Substitutions in an antibody Fv directed at a mycobacterial YtkA-like protein

The target was a YtkA-like domain-containing protein from Mycobacterium, and the sequence used may represent just one of its domains. The site lay mostly across loops and neighboring strands, with charged side chains set among hydrophobic ones.

Target sequence: MLTGAFLAEAAATVDNKLNVQGGVLSKFTVGPDRVARVVLVVLTLPDGEDSELRVDVEMKPPTLDASQHTSFDAPRVSVGEFPGFAFFPLETRLPFDGRWVIEVSCGDSLISLPLVIDEWSPQSLGI

Starting Fv: VH: EVQLVESGGGLVQPGGSLRLSCAASGFTFIDSTIHWVRQAPGKGLEWVARIAPYDGGTNYADSVKGRFTISADTSKNTAYLQMNSLRAEDTAVYYCAREDGKKPFSGLDYWGQGTLVTVSS VL: DIQMTQSPSSLSASVGDRVTITCRASQDISKVLAWYQQKPGKAPKLLIYSADKLQSGVPSRFSGSGSGTDFTLTISSLQPEDFATYYCQQDLSVTFTFGQGTKVEIK

Co-folded model of the target and the binder:
């Protein structure tokens, strides 16, 4: 069960606690390869005997084009008996600038996050 | 004219290391993405790794993750593939190829002629 | 990873024949697919990008079509220089993948 989700620049576990850098993130400028590199942080609660989480991510473009999909498996230790967390590097190539919607789901839980993508500027051209 | 020239291939024993170079010319290196693609004898193409010199971003095929490292030196317009813990199945011709950053999602438009890596006892 | 499956693995055809090669992706890749030609002992050459766009310098007898998961490369009138192996490749993901190849032999 997801109780929260957000994007960040970086995340780490320090003394069994979540440490976050550059959160909450909602904008990213892609380079020439059009890769967005963000960290998806999810907050979890156990929901019975199933202690493994499958986190599904749907990247909905600002256009009518098809969504992109990816999935992550969270380790069993991330969902213990108490509120837990997991984080995943989310690296994806995004063909369109504008407001993307990142739908994060696990079981019946669904959380939507905005991500605004804009284009890189070529180095030194036009100066 | 766009050119990519691979070098550094050779014969190496299993468990050994080798560094390949991809010297680029005729285009703005930082605006492109450089890929390594390999082909085992008599087999198909296998993508290996990429680097975007703009921000140093990299990705690897699962078959080489943890053993190979791609890097770039923008002052020399050169990409490198450091190959460690080499295995017999790494035997292949290694190509470098360009992805044009001004035309994203337009495939790999220029390729080098390849350099042979043989991993054998 | 996105798996790419080509069909057929090989074919034989005569000069002047219309040749069709298919490629199937394991998931929707929109139109983000390229086709390459490789002759023995040579590097691959880009033919088609974005499923249906002809690369500069490629003869107009080559064409591509498809979207989503099913894609086709067509050679409208096979020439002797078209003897080669053809590969499809998705370039949507941060990890690129190739089909296994289709060898075209001239009778």

All structures were modelled, and every effect on binding was a computational judgement of the predicted interface rather than a measurement. Binder residues are marked HC (heavy chain) or LC (light chain), and unmarked residues belong to the target. Numbering runs sequentially along each chain, not by an antibody scheme.

At the outset, target R93 formed a salt bridge with HC E99, lay against HC F105, LC V94 and LC F96, and hydrogen-bonded to the backbone of LC D91 and LC L92. Each trial was compared with the parent sequence, meaning the best design up to that point.

1. HC Y54V/F105Y changed two aromatics: HC Y54 rested against G31, P32 and W120, and HC F105 against R34, R93 and P95. Introducing the pair was predicted to lower binding. The valine kept P32 but otherwise shifted to L125 and I127, the new tyrosine held only P95, and the salt bridge from HC R50 to D33 disappeared. Losing aromatic cover over W120 and the arginines probably contributed.

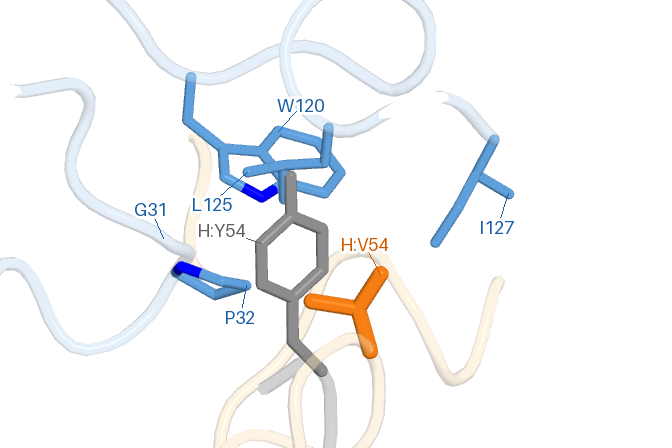
HC Y54V near target G31, P32, W120, L125 and I127, with the old side chain gray, the new one orange and target residues blue. Throughout, dashed lines are the polar contacts of just the one model drawn; the text follows the consensus of the predictions, so the two can differ.

2. HC R50Y/LC V94A replaced an arginine that paired with D33, close to the like-charged R37, and a valine nestled against V35, T92 and R93. The binder was now expected to bind less readily. The tyrosine hydrogen-bonded to D33, while the alanine only grazed V35 and R93. Either the lost charge pair or the thinner packing could have been responsible.

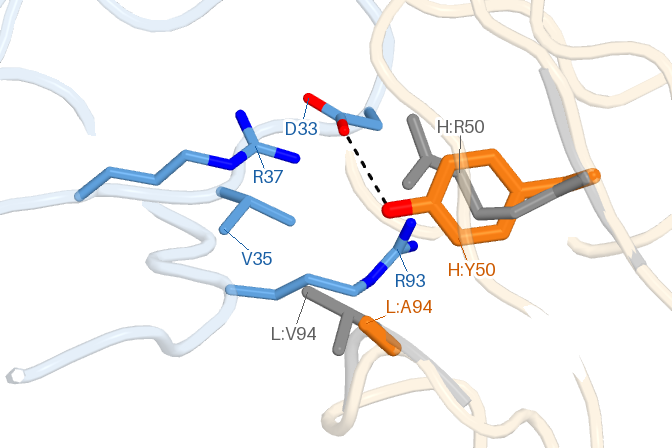
HC R50Y and LC V94A with target D33, V35, R37 and R93, the old binder superposed on the new pose.

3. HC D55N/T58I altered an aspartate near the like-charged D33 and a threonine that brushed R37 and E91. Relative to the parent sequence, this made a poorer predicted binder. Both new side chains touched the target only lightly, and the LC L92 backbone lost its hydrogen bond to R93. Removing an apparent repulsion was not enough, and the local contacts did not explain the decline.

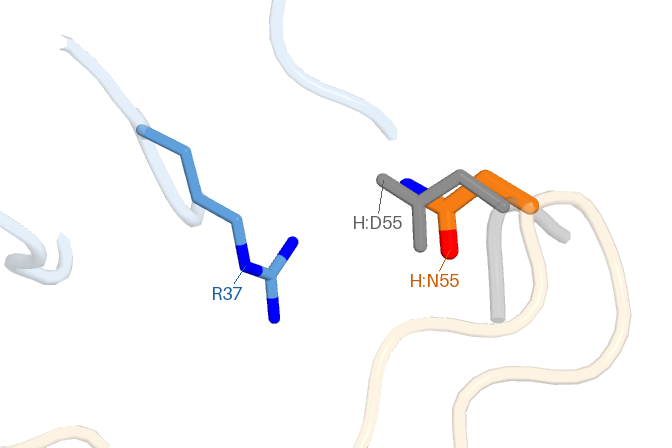
HC D55N beside target R37.

4. LC D91N/S93P changed a residue whose backbone bonded to R93 and a serine that just reached the same arginine. Introducing them lowered the computed binding. The asparagine preserved its backbone bond, but LC L92 lost its own, and LC V94 came away from R93. Proline restricts the backbone and may have distorted this stretch of CDR-L3.

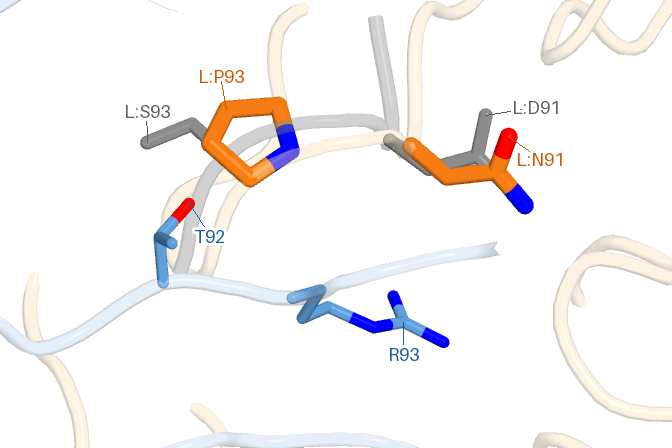
LC D91N and LC S93P with target T92 and R93.

5. HC F105I/LC F96T replaced both phenylalanines lying against R93, the HC one also meeting R34 and P95. The binder was now predicted to bind far less readily. The isoleucine retained only P95, the threonine made no consistent contact, and LC L92 and LC V94 lost their hold on R93. A new salt bridge from LC D91 to R93 did not compensate. Aromatic faces suit the flat, charged end of an arginine, and R93 probably depended on that enclosure.

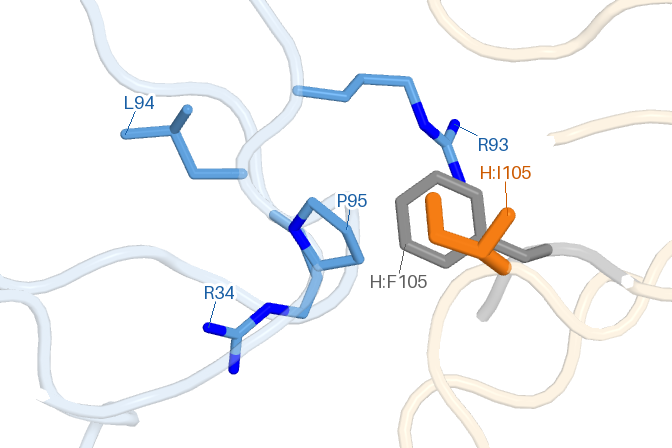
HC F105I with target R34, R93, L94 and P95.

6. HC D31Y/A52S changed an aspartate lying against W120 and an alanine against D33. Relative to the parent sequence, the result was a better predicted binder, and both substitutions were carried forward. The tyrosine kept W120 and extended to P122, while the serine stayed against D33. An aromatic ring plausibly suited this tryptophan and proline surface better than a carboxylate, although neither substitution was tested alone.

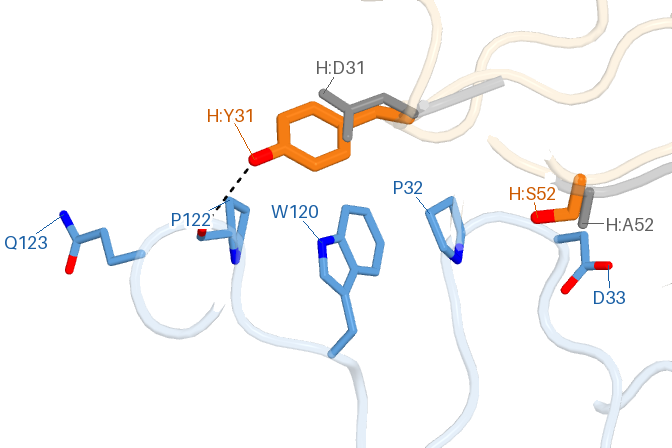
HC D31Y and HC A52S with target P32, D33, W120, P122 and Q123.

7. HC S52G/G57N removed the serine side chain next to D33 and replaced a glycine that skimmed R37. Introducing these was expected to weaken binding. The asparagine hydrogen-bonded to D33 and R37, but the new glycine scarcely met D33, HC Y31 left P122 and HC Y54 left G31. The added bonds seemed to come at the expense of neighboring packing.

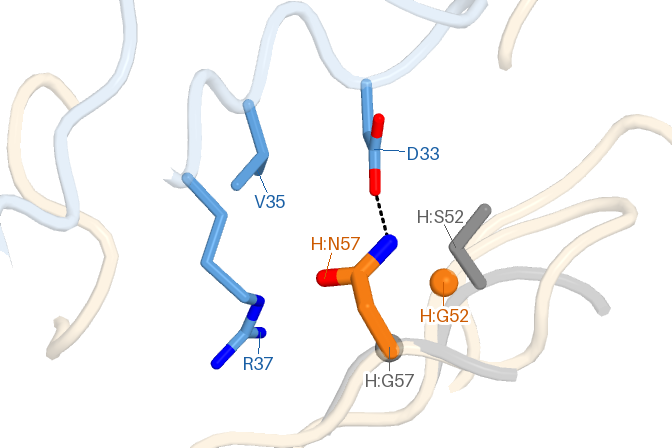
HC G57N and HC S52G with target D33, V35 and R37.

8. HC R50Y/LC D28T revisited the arginine paired with D33 and changed an aspartate at the fringe of A66. In the model, the binder now bound less readily. The threonine settled against A66, and the tyrosine again offered D33 a hydrogen bond in place of a salt bridge. With the same decline seen in trial 2, the positive charge at HC 50 looked worth keeping.

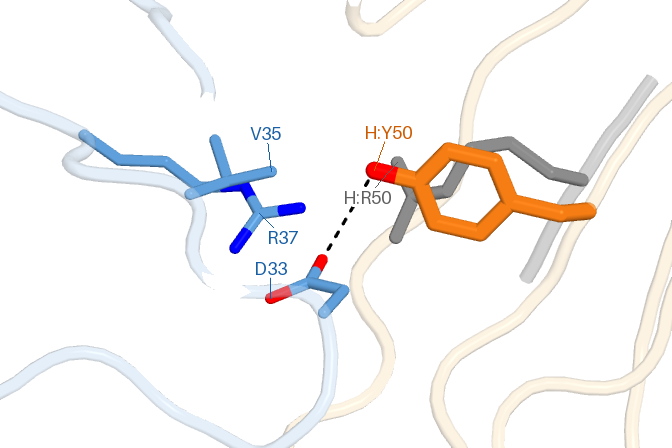
HC R50Y with target D33, V35 and R37.

9. HC N59W/LC D91E changed an asparagine hydrogen-bonded to E91 and the aspartate whose backbone bonded to R93. Relative to the parent sequence, the variant was a poorer predicted binder. Both interactions survived, and the tryptophan added contact with V35 and R37. However, HC R50 lost its packing against D33 and came near R93, and the LC L92 backbone bond broke. The bulky ring may have crowded the arginine aside.

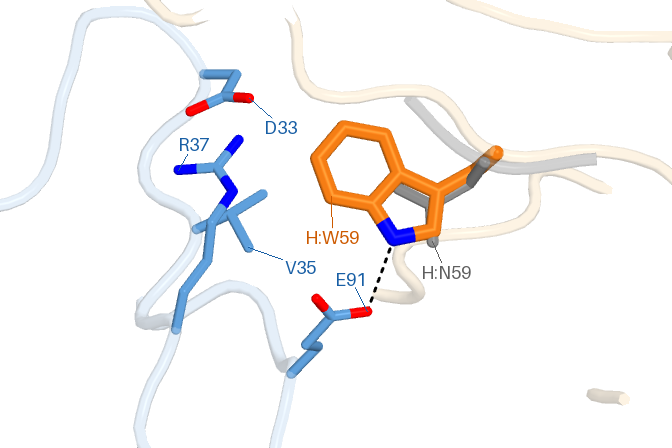
HC N59W with target D33, V35, R37 and E91.

10. LC S30L/V32F replaced a serine that only grazed D65 and a valine with no consistent target contact. Introducing the pair raised predicted binding, and it joined the parent sequence. The leucine lay across D65, A66 and target F96, and the phenylalanine reached P95. Larger hydrophobic side chains apparently covered surface that CDR-L1 had left unused, though their separate contributions remained unknown.

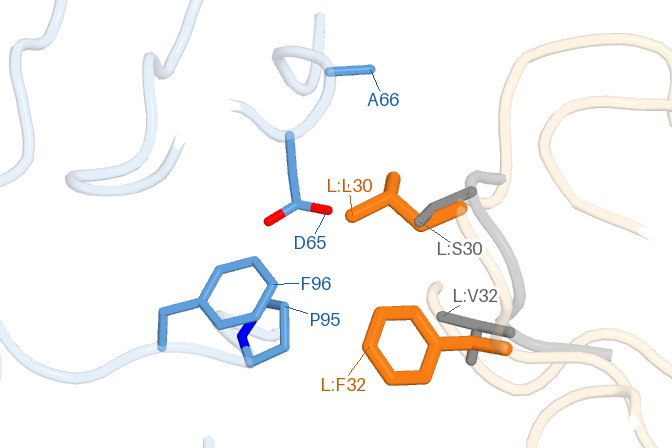
LC S30L and LC V32F with target D65, A66, P95 and F96.

11. LC D28N/D91E changed an aspartate that by now rested on A66, along with the one bonded through its backbone to R93. The binder was predicted to bind about as before, and the parent sequence was retained. The asparagine loosened from A66, while the glutamate kept the backbone bond, as every variant at LC 91 had. That tolerance pointed toward the tryptophan as the likelier problem in trial 9.

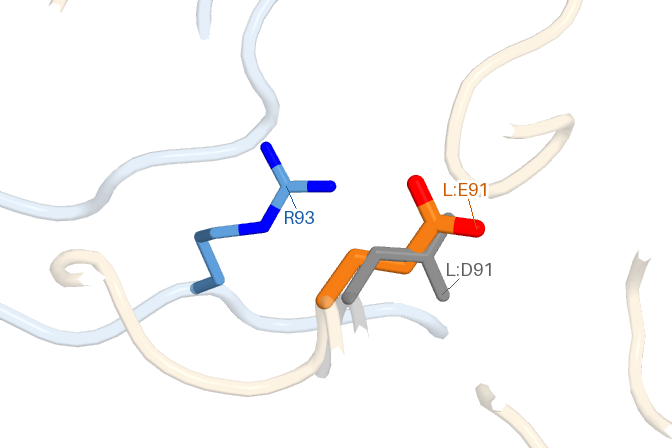
LC D91E beside target R93.

12. HC G101S/LC V94A altered a glycine in glancing contact with P32 and W120, and the valine against V35, T92 and R93. Relative to the parent sequence, this gave a much poorer predicted binder. The serine only brushed W120, the alanine held just V35, and a salt bridge that HC D55 made with R37 in the parent was lost. As in trial 2, alanine seemed too small beside R93, and replacing the flexible CDR-H3 glycine may have added to the cost.

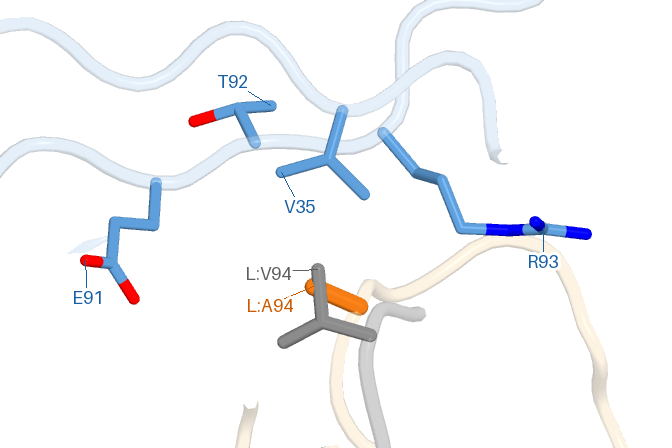
LC V94A with target V35, E91, T92 and R93.

13. LC L92M/S93R changed the leucine that lay against Q68 and bonded through its backbone to R93, plus the serine at that arginine's edge. Introducing them reduced the expected binding. The methionine barely reached Q68, the backbone bond was gone, and the new arginine only skimmed H69 and R93. Leucine may have helped position the backbone, and a positive charge near R93 was probably unhelpful.

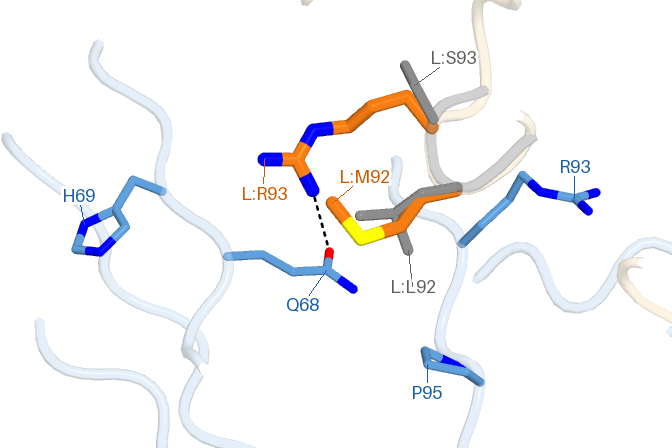
LC L92M and LC S93R with target Q68, H69, R93 and P95.

14. LC L92K/S93K put lysines in place of the same leucine and serine, next to Q68 and R93. The binder was now computed to bind far less readily. LC K92 kept contact with Q68 but lacked the backbone bond, and LC D28 left A66. Added positive charge beside R93 plausibly compounded the loss of that bond.

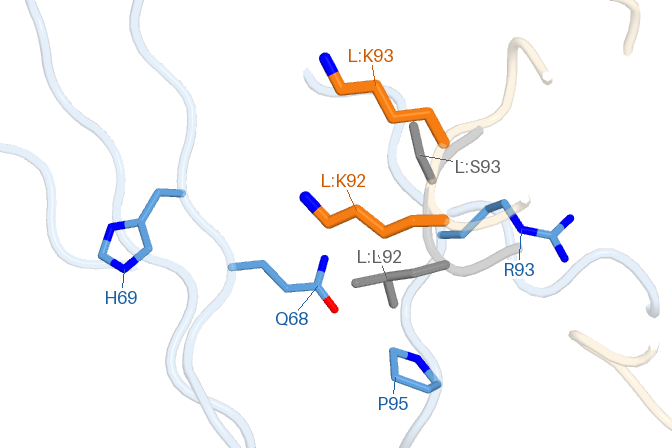
LC L92K and LC S93K with target Q68, H69, R93 and P95.

15. HC S52H/LC L92Y placed rings at the serine against D33 and the leucine contacting Q68 and R93. Relative to the parent sequence, the design was a far poorer predicted binder. The histidine moved onto G31 and P32, HC Y54 lost both of them, and the HC R50 salt bridge to D33 broke, suggesting too little room at HC 52. The tyrosine met Q68 but, like the other replacements at LC 92, lost the backbone bond.

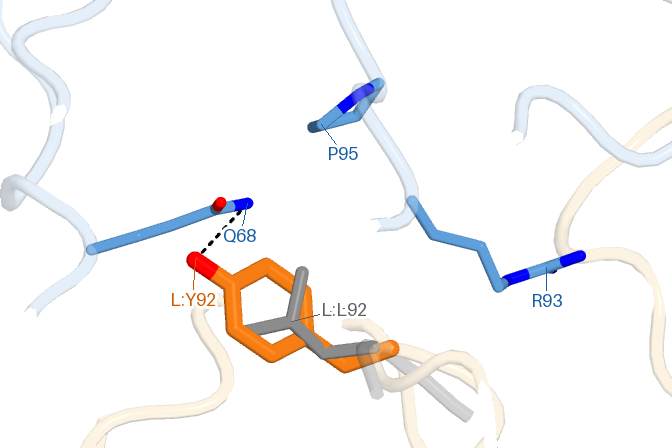
LC L92Y with target Q68, R93 and P95.

16. HC I30D/P104V changed an isoleucine that grazed P32 and a proline against R34. Introducing the pair was predicted to lower binding. The aspartate made no consistent contact, the valine still met R34, and HC Y54 lost a contact it had with L125. These small changes did not clearly explain the result, although proline may have steadied CDR-H3.

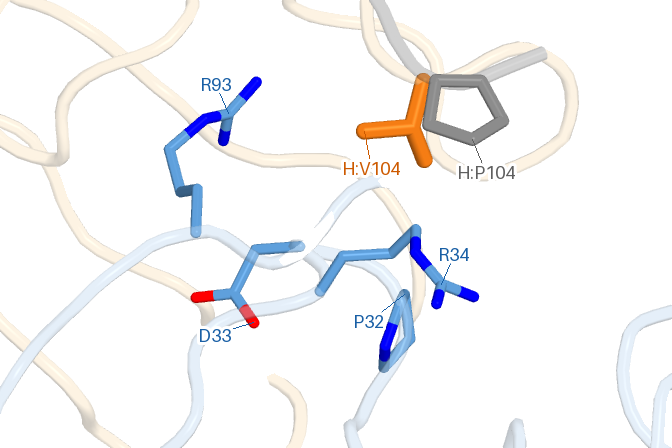
HC P104V with target P32, D33, R34 and R93.

The best design overall came from trial 10 and combined HC D31Y/A52S with LC S30L/V32F. Its interface was modelled with confidence, and it was predicted to bind far better than the starting Fv.

Final Fv: VH: EVQLVESGGGLVQPGGSLRLSCAASGFTFIYSTIHWVRQAPGKGLEWVARISPYDGGTNYADSVKGRFTISADTSKNTAYLQMNSLRAEDTAVYYCAREDGKKPFSGLDYWGQGTLVTVSS VL: DIQMTQSPSSLSASVGDRVTITCRASQDILKFLAWYQQKPGKAPKLLIYSADKLQSGVPSRFSGSGSGTDFTLTISSLQPEDFATYYCQQDLSVTFTFGQGTKVEIK

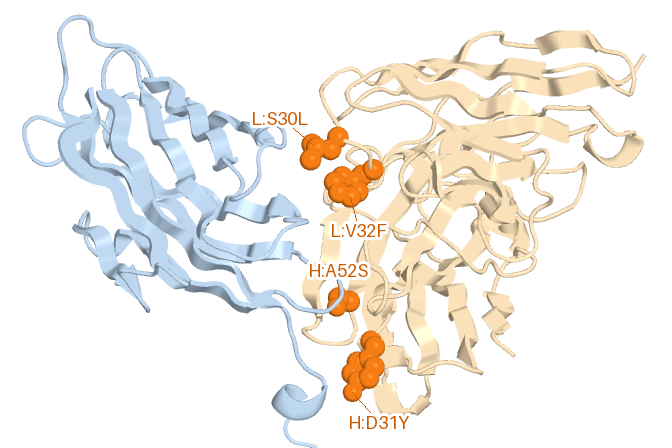
The final complex, with the target pale blue, the binder pale orange and side chains that differ from the start as orange spheres.

Taken together, the predictions favored keeping R93 enclosed by phenylalanines at HC 105 and LC 96 and valine at LC 94, with HC E99 as its counter-charge and hydrogen bonds from the backbone of LC 91 and LC L92. Around D33 they favored arginine at HC 50 and a small side chain such as serine at HC 52, with HC D55 pairing with R37 and HC N59 bonding to E91. The gains came with hydrophobic cover at the margins: tyrosine at HC 31 joining HC Y54 over the surface around W120, and leucine at LC 30 with phenylalanine at LC 32 over D65, A66, P95 and target F96. Because substitutions always came in pairs, these single-position preferences remained inferences. The predictions argued against shrinking the side chains around R93, placing positive charge or proline in the adjacent stretch of CDR-L3, replacing LC L92, and crowding HC 52 or HC 59 with large rings.